Interviewer: The target is a DUF7793 domain-containing protein from Flavobacteriaceae: MSKMIGFNNAMFWTDEANILYCEFNNDDAGAKLELSLLKSYIAAIIKLCNGKAMPFIIDLKGARGTFSIAAAKYLASNPELEKLKISESYISNTIGTKLLIGFYKRLYDPITPFGVFKDIAAAKKHSLAIKNNLYESN

The starting design is an 89-residue minibinder: MSKLLKELMNALKELAKELKAGKPPTEARKKEIMKLLKDMDKDKDTKDIGYSTYDPLKVILEGEDGVTREQAFELVQIIVDTLIEADKQ

Predicted starting complex, target first:
Amino acid sequence: MSKMIGFNNAMFWTDEANILYCEFNNDDAGAKLELSLLKSYIAAIIKLCNGKAMPFIIDLKGARGTFSIAAAKYLASNPELEKLKISESYISNTIGTKLLIGFYKRLYDPITPFGVFKDIAAAKKHSLAIKNNLYESN
Amino acid sequence: MSKLLKELMNALKELAKELKAGKPPTEARKKEIMKLLKDMDKDKDTKDIGYSTYDPLKVILEGEDGVTREQAFELVQIIVDTLIEADKQ
Repeated sequence: MSKMIGFNNAMFWTDEANILYCEFNNDDAGAKLELSLLKSYIAAIIKLCNGKAMPFIIDLKGARGTFSIAAAKYLASNPELEKLKISESYISNTIGTKLLIGFYKRLYDPITPFGVFKDIAAAKKHSLAIKNNLYESN
Repeated sequence: MSKLLKELMNALKELAKELKAGKPPTEARKKEIMKLLKDMDKDKDTKDIGYSTYDPLKVILEGEDGVTREQAFELVQIIVDTLIEADKQ
């Protein structure tokens, strides 16, 4: 059973393997994720994680547009998220989102392990592999 | 690859050469790139790329958030490499 929190253009949930899923959907290439909305998304993510560090899967297949620089900086510097993110697996099928991921990771968050994948199955395999390595000795 | 996207890629390649040679972005180069991004935002074939990369490229070109010339070179090279790879599809 998963717990889920939804917004107009985003859905967040966890599964029984304690992976946090972020799915972004909008059809507007002119959309820009602003800081105020990002803060609401982060609050939802923190609530869903409920103190458990877990891999994040970030599904951008349905996302168009960009993010504000203020939002990117806030996301990268959020100390509660840093404690909860084991890894980030991005799912991307557009040039625009791949460029944004590269910019964000190289400039603002170079530390959290990440990968970019074509589909959910590859992203999940990567997430589980990282999780198993961290908890294997426990 | 569209004409606008090819023009952007070529401008970024020249910027990368200038950055590698130790030169900061010139005002002429900044204006060229920002104009290309605005033109791409008006063209349905390149709108997604133009809009999504505008603010990141502005950060790079203006040295905002403490971006060094070396970081700018690396970021520009990543963008160029991504565009080259996409053109192969």

Where do they meet?

Designer: Mainly along a target helix running from Ile95 to Tyr108, which presents hydrophobic Leu99, Phe103 and Leu107. The target's Ile69 and the positively charged Lys32, Arg64 and Lys73 extend the site. The binder covers it with its third and fourth helices and the loop between them. All the structures and outcomes here are computed, with no binding measurements behind them.

Interviewer: What's the likely effect of V67A on the starting design?

Designer: Likely a loss in binding, so the start remains the running best. The binder's Val67 sits in the connecting loop, against target Leu107. Alanine may be too short to cover that leucine, but this candidate cannot be placed reliably on the target, so its contacts are unknown.

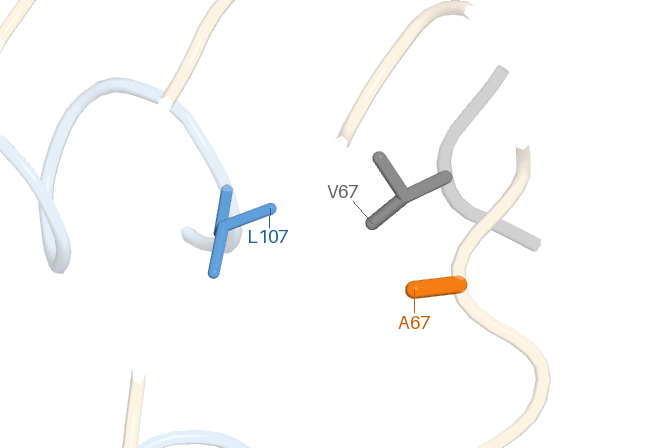
V67A beside target Leu107, with the old side chain gray, the new one orange and the target blue. In every panel, a dashed line is a polar contact in that particular model; the text follows the consensus of the predictions, so the two can differ.

Interviewer: What do you predict for target engagement with D55I/E74Y?

Designer: Probably weaker engagement, and neither change is kept. The binder's Asp55, in helix 3, forms a salt bridge with target Lys32, and its Glu74, in helix 4, forms one with target Arg106. The replacements remove both negative charges, which may suit this positive surface poorly. With two changes and no trustworthy model of the complex, I can't divide the blame.

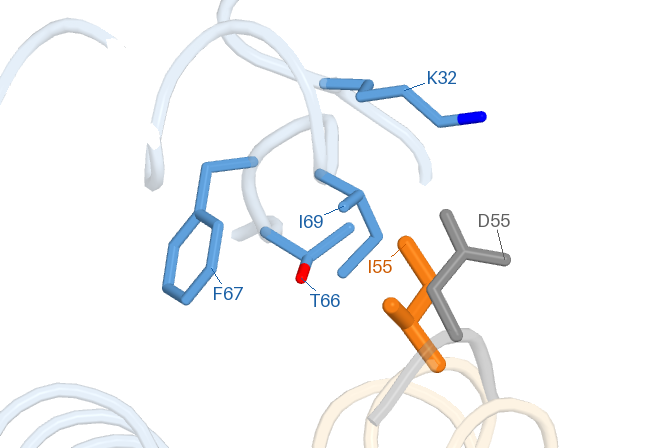
D55I with target Lys32, Thr66, Phe67 and Ile69.

Interviewer: Should I expect L75Y to leave binding intact, or change it?

Designer: Expect a change for the better, making this the running best. In binder helix 4, Leu75 rests against target Phe103 and Arg106. Tyrosine keeps the Phe103 contact, lies over target Gly102 and hydrogen bonds to the backbone of target Leu99. Glycine has no side chain, so it plausibly leaves room for a flat ring to come close and bring its hydroxyl to the backbone.

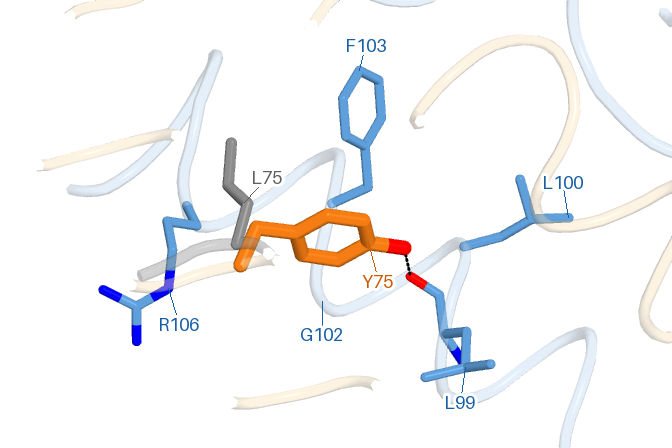
L75Y with target Leu99, Gly102, Phe103 and Arg106.

Interviewer: With Tyr75 in place, what is D55S likely to do?

Designer: Likely nothing much to binding, so Asp55 stays. Serine gives up the salt bridge to target Lys32 but still touches target Ile69. Nearby, binder Tyr51 gains a hydrogen bond to the target backbone while binder Ser52 loses one. The salt bridge seems dispensable, perhaps because water competes well for both charges.

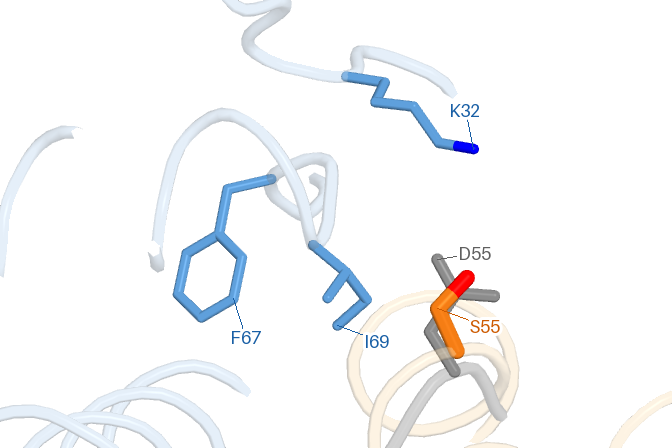
D55S with target Lys32, Phe67 and Ile69.

Interviewer: How would Q71K/I78F affect engagement?

Designer: Probably much stronger engagement, and both changes join the running best. Both lie in binder helix 4. Ile78 reaches only Arg106 on the target, whereas phenylalanine spreads across Lys98, Leu99, Gly102 and Arg106. The binder's Gln71 has no lasting contact, and lysine there just grazes target Arg106. The contacts point to a second ring filling the space over the glycine, though this candidate alone can't separate the two changes.

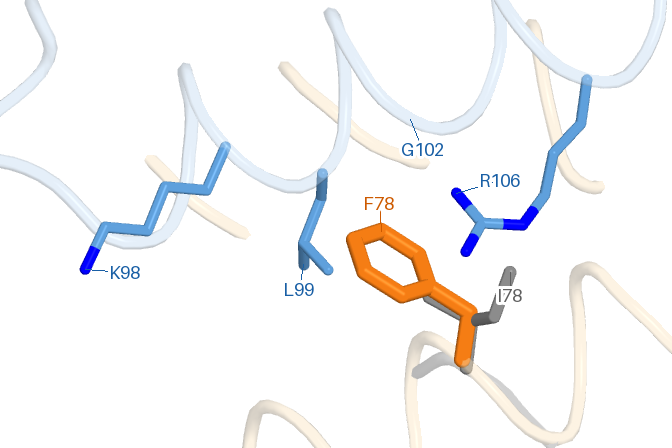
I78F with target Lys98, Leu99, Gly102 and Arg106.

Interviewer: Does I84E leave binding as it is, or alter it?

Designer: It's predicted to leave it intact, and the change isn't adopted. Position 84 is also in binder helix 4, but neither isoleucine nor glutamate makes a consistent contact with the target, which presumably explains why a new charge is tolerated.

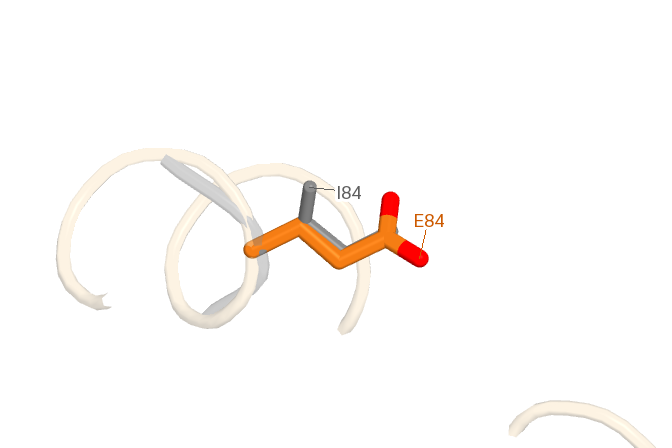
I84E, with no target residue close enough to be drawn.

Interviewer: What's the likely result of I49W/D55Y?

Designer: Likely a large loss in binding, so both are dropped. In binder helix 3, Ile49 meets target Ile95, and tryptophan there reaches target Leu99 as well. Tyrosine at 55 stays against target Ile69 but forfeits the salt bridge. Since serine loses that bridge harmlessly, I suspect the bulk of one or both rings. Touching more of the target need not mean fitting it better.

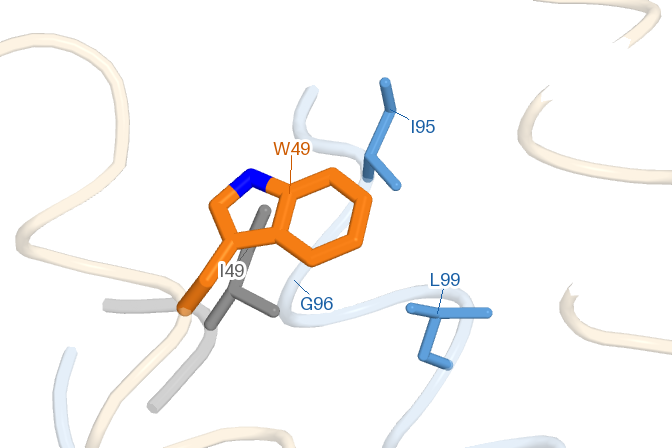
I49W with target Ile95, Gly96 and Leu99.

Interviewer: What's your prediction for engagement with F78M?

Designer: Probably weaker, so the binder keeps Phe78. Methionine still reaches the target's Leu99, Gly102 and Arg106 but misses Lys98, and binder Tyr75 loses touch with target Arg106. A flexible chain seems to cover this patch less well than a flat ring, even though both are hydrophobic.

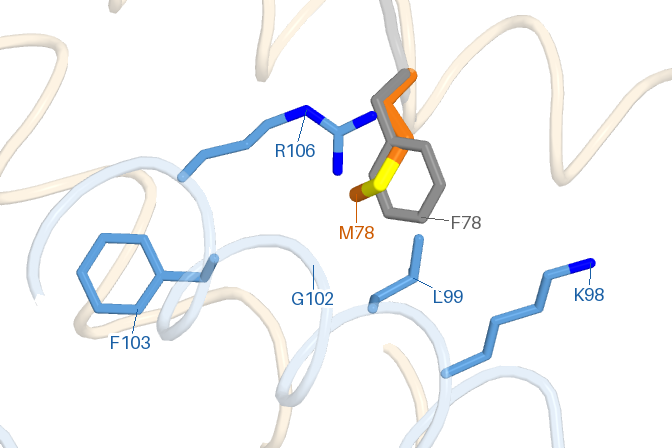
F78M with target Lys98, Leu99, Gly102 and Arg106.

Interviewer: Would Y75N preserve binding or shift it?

Designer: The prediction shifts it sharply for the worse, and Tyr75 stays. Asparagine touches the target's Phe103, Arg106 and Leu107, but loses both the hydrogen bond to Leu99 and the contact with Gly102. Binder Phe78 also comes away from target Lys98. Asparagine can donate hydrogen bonds, but it apparently lacks the reach and broad surface of tyrosine.

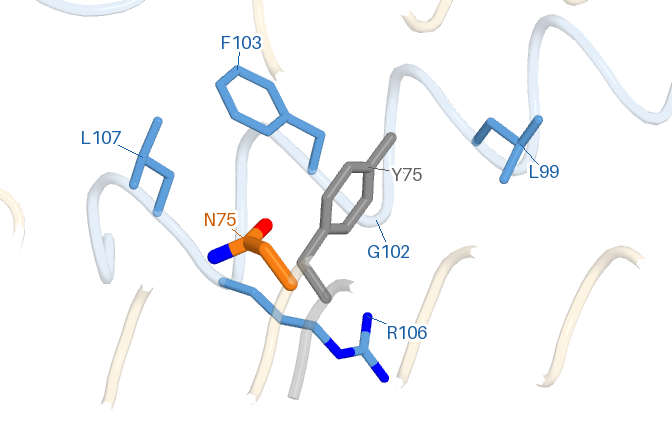
Y75N with target Leu99, Gly102, Phe103, Arg106 and Leu107.

Interviewer: What effect is P56Y likely to have?

Designer: Likely no real change in binding, so the running best stands. Pro56, in binder helix 3, touches target Phe103. Tyrosine adds a hydrogen bond to the backbone of target Phe67 and reaches others, including the target's Ile69, Leu100 and Tyr108. However, binder Val59 parts from target Phe103, and binder Ser52 and Asp65 lose some packing. The gains and losses may cancel.

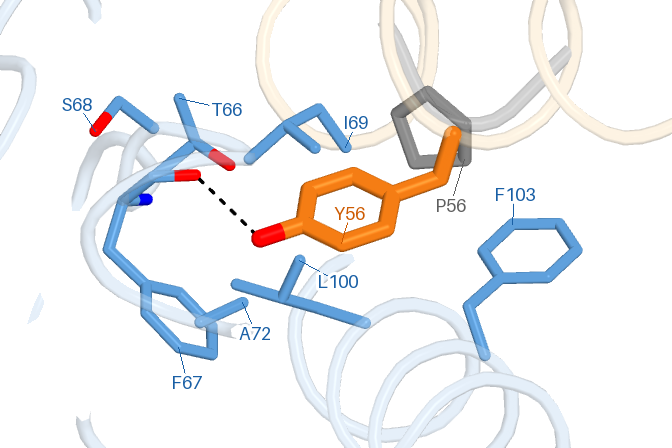
P56Y with target Phe67, Ile69, Ala72, Leu100 and Phe103.

Interviewer: And the consequence of D55P for engagement?

Designer: Probably far weaker engagement, so it's set aside. Proline sits against the target's Thr66 and Ile69, without the bridge to Lys32. Farther along, binder Val59 and Ile60 lose hydrophobic contacts, and binder Asp65 loses its hydrogen bond to target Tyr108. Given that serine is tolerated, the backbone is the likelier problem: proline lacks an amide hydrogen, and placing one directly before Pro56 may distort binder helix 3.

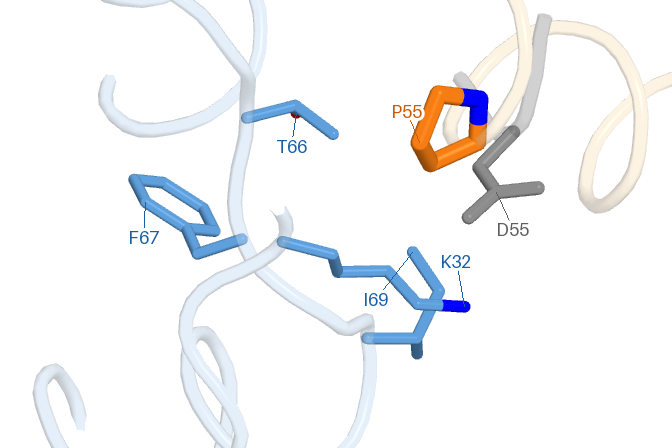
D55P with target Lys32, Thr66, Phe67 and Ile69.

Interviewer: Should I expect binding to hold steady or move with I60W?

Designer: Expect it to get much worse, so Ile60 is retained. That isoleucine, in binder helix 3, leans on target Leu107. Tryptophan finds no stable contact at all, while binder Val59 loses target Phe103 and binder Asp65 loses target Tyr108. I infer that the ring is too large for the space and unsettles its neighbours.

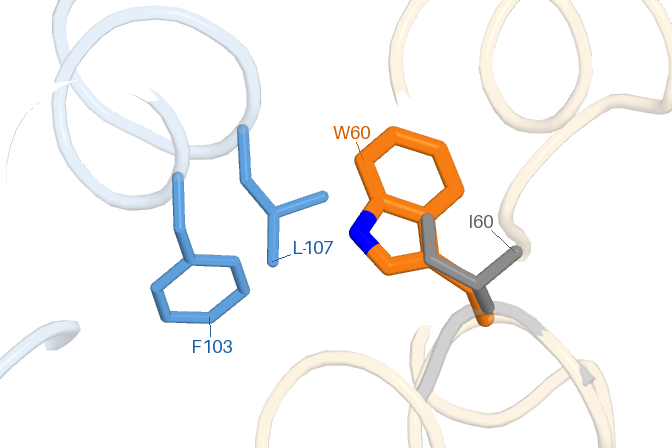
I60W with target Phe103 and Leu107.

Interviewer: What's likely to come of P24V/P56L?

Designer: Likely a loss in binding, and both prolines stay. Position 24 is in a binder loop and has no regular target contact either way. Leucine at 56 adds the target's Ile69 and Leu107 to Phe103, but binder Val59 and Val67 lose their holds on target Phe103 and Leu107, respectively. Leucine may displace them, or the loop may need its proline's rigidity. The pair leaves that open.

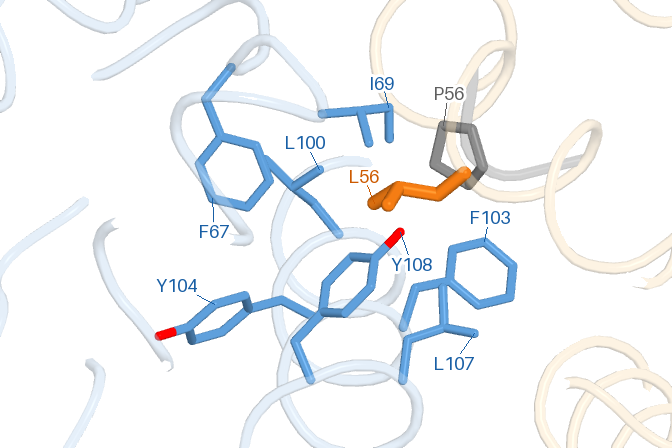
P56L with target Ile69, Leu100, Phe103 and Leu107.

Interviewer: How do you predict engagement responds to S52A/V59I?

Designer: Probably no change, and neither is carried forward. Both are in binder helix 3. Alanine loses serine's hydrogen bond to the backbone of target Gly96, but nestles against that glycine and target Leu100. Isoleucine keeps valine's contact with target Ile69 and loses target Phe103. Unless the changes offset each other, neither lost interaction looks essential.

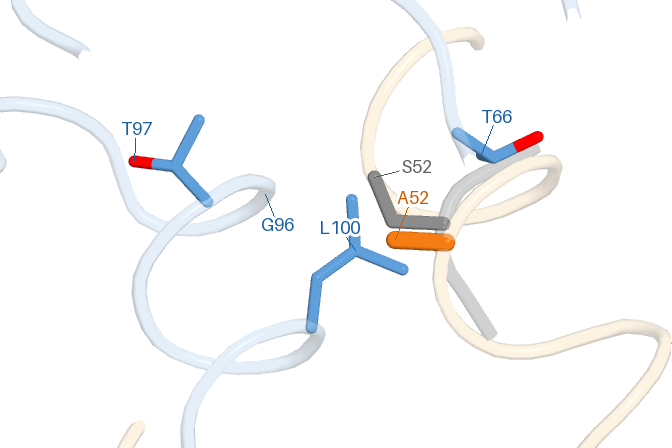
S52A with target Thr66, Gly96, Thr97 and Leu100.

Interviewer: Is binding the same or different with I49S?

Designer: It's predicted to be far worse, so Ile49 remains. Serine gives up the packing against target Ile95, and its backbone hydrogen bonds to target Thr94 instead. Binder Tyr51 also moves from the target's Ala29 and Gly30 to Gly96. This suggests that the isoleucine is a hydrophobic anchor holding this end of helix 3 in position.

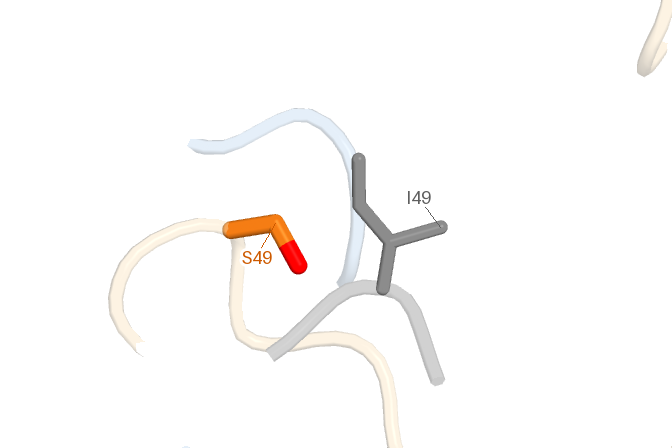
I49S, with the old binder laid onto the new pose and no target residue close enough to be drawn.

Interviewer: What's the likely effect of S52L/L83I?

Designer: Likely no real difference in binding, so the running best is unchanged. Leucine at 52 trades serine's hydrogen bond for wider contact with the target's Gly65, Thr66, Gly96 and Thr97. Binder Asp48 swaps its salt bridge with target Arg64 for a hydrogen bond to the target backbone. Position 83, in binder helix 4, only brushes target Ile95 with either residue. The area around 52 seems to allow several comparable arrangements.

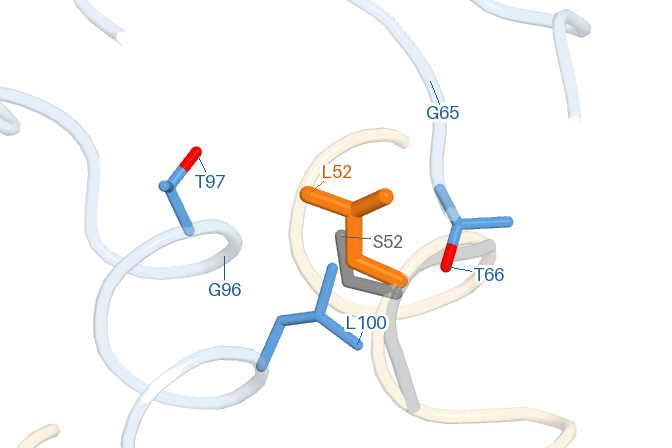
S52L with target Gly65, Thr66, Gly96 and Thr97.

Interviewer: What would Y75F/F78I mean for engagement?

Designer: Probably a steep drop, and neither change is kept. Phenylalanine at 75 has no hydroxyl to bond with the backbone of target Leu99, and it leaves target Gly102 while picking up target Leu107. Isoleucine at 78 touches only target Arg106. Neither position now covers the glycine, which could explain the drop, though their shares can't be separated here.

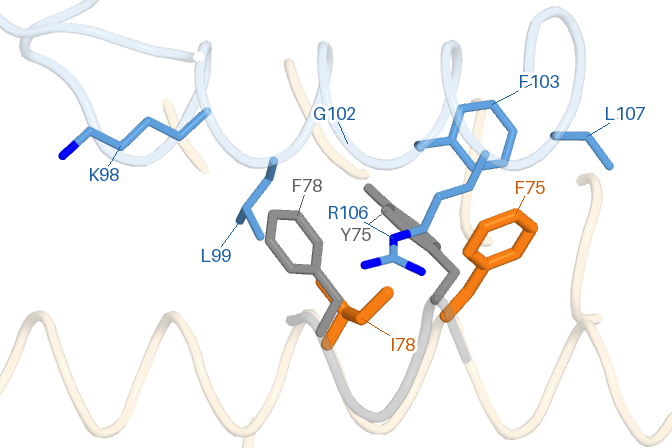
Y75F/F78I with target Lys98, Leu99, Gly102, Phe103, Arg106 and Leu107.

Interviewer: Should I expect D41K to leave binding intact, or change it?

Designer: Expect an improvement, and this candidate becomes the running best. Position 41 is in binder helix 2, where neither aspartate nor lysine keeps contact with the target. The only new contact is between binder Lys47 and target Ala29, which also appears in candidates that don't improve. The contacts don't explain this gain.

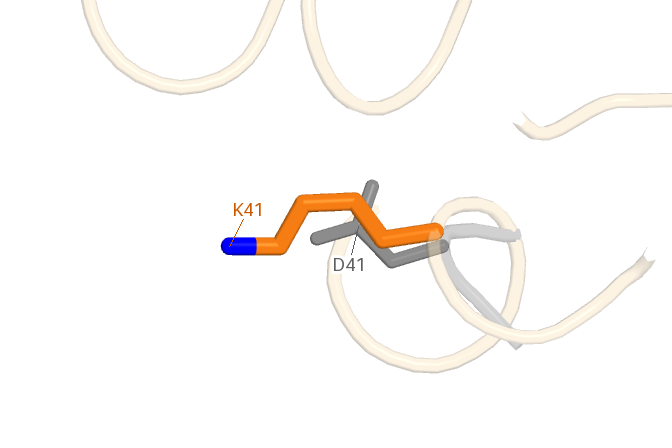
D41K, with no target residue near enough to be shown.

Interviewer: With Lys41 in place, what is F78I alone likely to do?

Designer: Likely weaken binding, so Phe78 stays. Isoleucine retains the target's Arg106 but loses Lys98, Leu99 and Gly102, and binder Ile60 slips off target Leu107. This supports a contribution from the ring itself. The loss is milder than with Y75F/F78I, suggesting that the hydroxyl of binder Tyr75 matters too, although those candidates also differ at position 41.

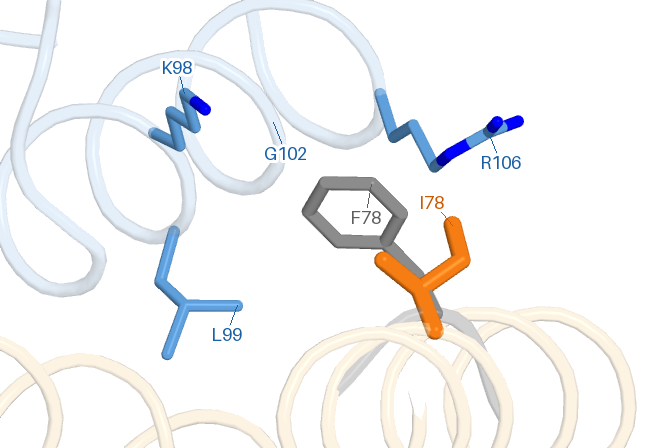
F78I with target Lys98, Leu99, Gly102 and Arg106.

Interviewer: Which design comes out best overall?

Designer: The one carrying D41K/Q71K/L75Y/I78F. It is predicted to bind far better than the start, and its interface is modelled with confidence. Its sequence is: MSKLLKELMNALKELAKELKAGKPPTEARKKEIMKLLKDMKKDKDTKDIGYSTYDPLKVILEGEDGVTREKAFEYVQFIVDTLIEADKQ

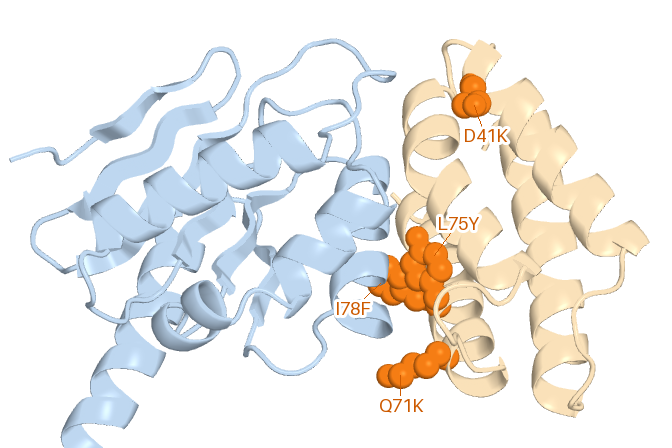
The whole final complex, with the target pale blue, the binder pale orange and the side chains that differ from the start as orange spheres.

Interviewer: So what does this target want from a binder?

Designer: The predictions favor two aromatic rings on binder helix 4, lying over target Gly102: a tyrosine at 75 that hydrogen bonds to the backbone of target Leu99, and a phenylalanine at 78 that spans target Lys98 to Arg106. They also favor medium-sized, branched hydrophobic residues toward the ends of the site, with binder Ile49 on target Ile95 and binder Ile60 and Val67 on target Leu107. Lysine at binder position 41 helps for unclear reasons, while the lysine at 71 is never assessed alone.

There is latitude at binder positions 52, 59, 83 and 84, and for serine at 55 or tyrosine at 56, though none brings a predicted gain. The predictions argue against shrinking the side chains at 49 and 67, replacing either ring, or putting tryptophan at 60 or proline at 55. Large rings at 49 and 55 together also fare poorly. Overall, they favor side chains that fit closely against the target helix while leaving the neighbouring contacts in place.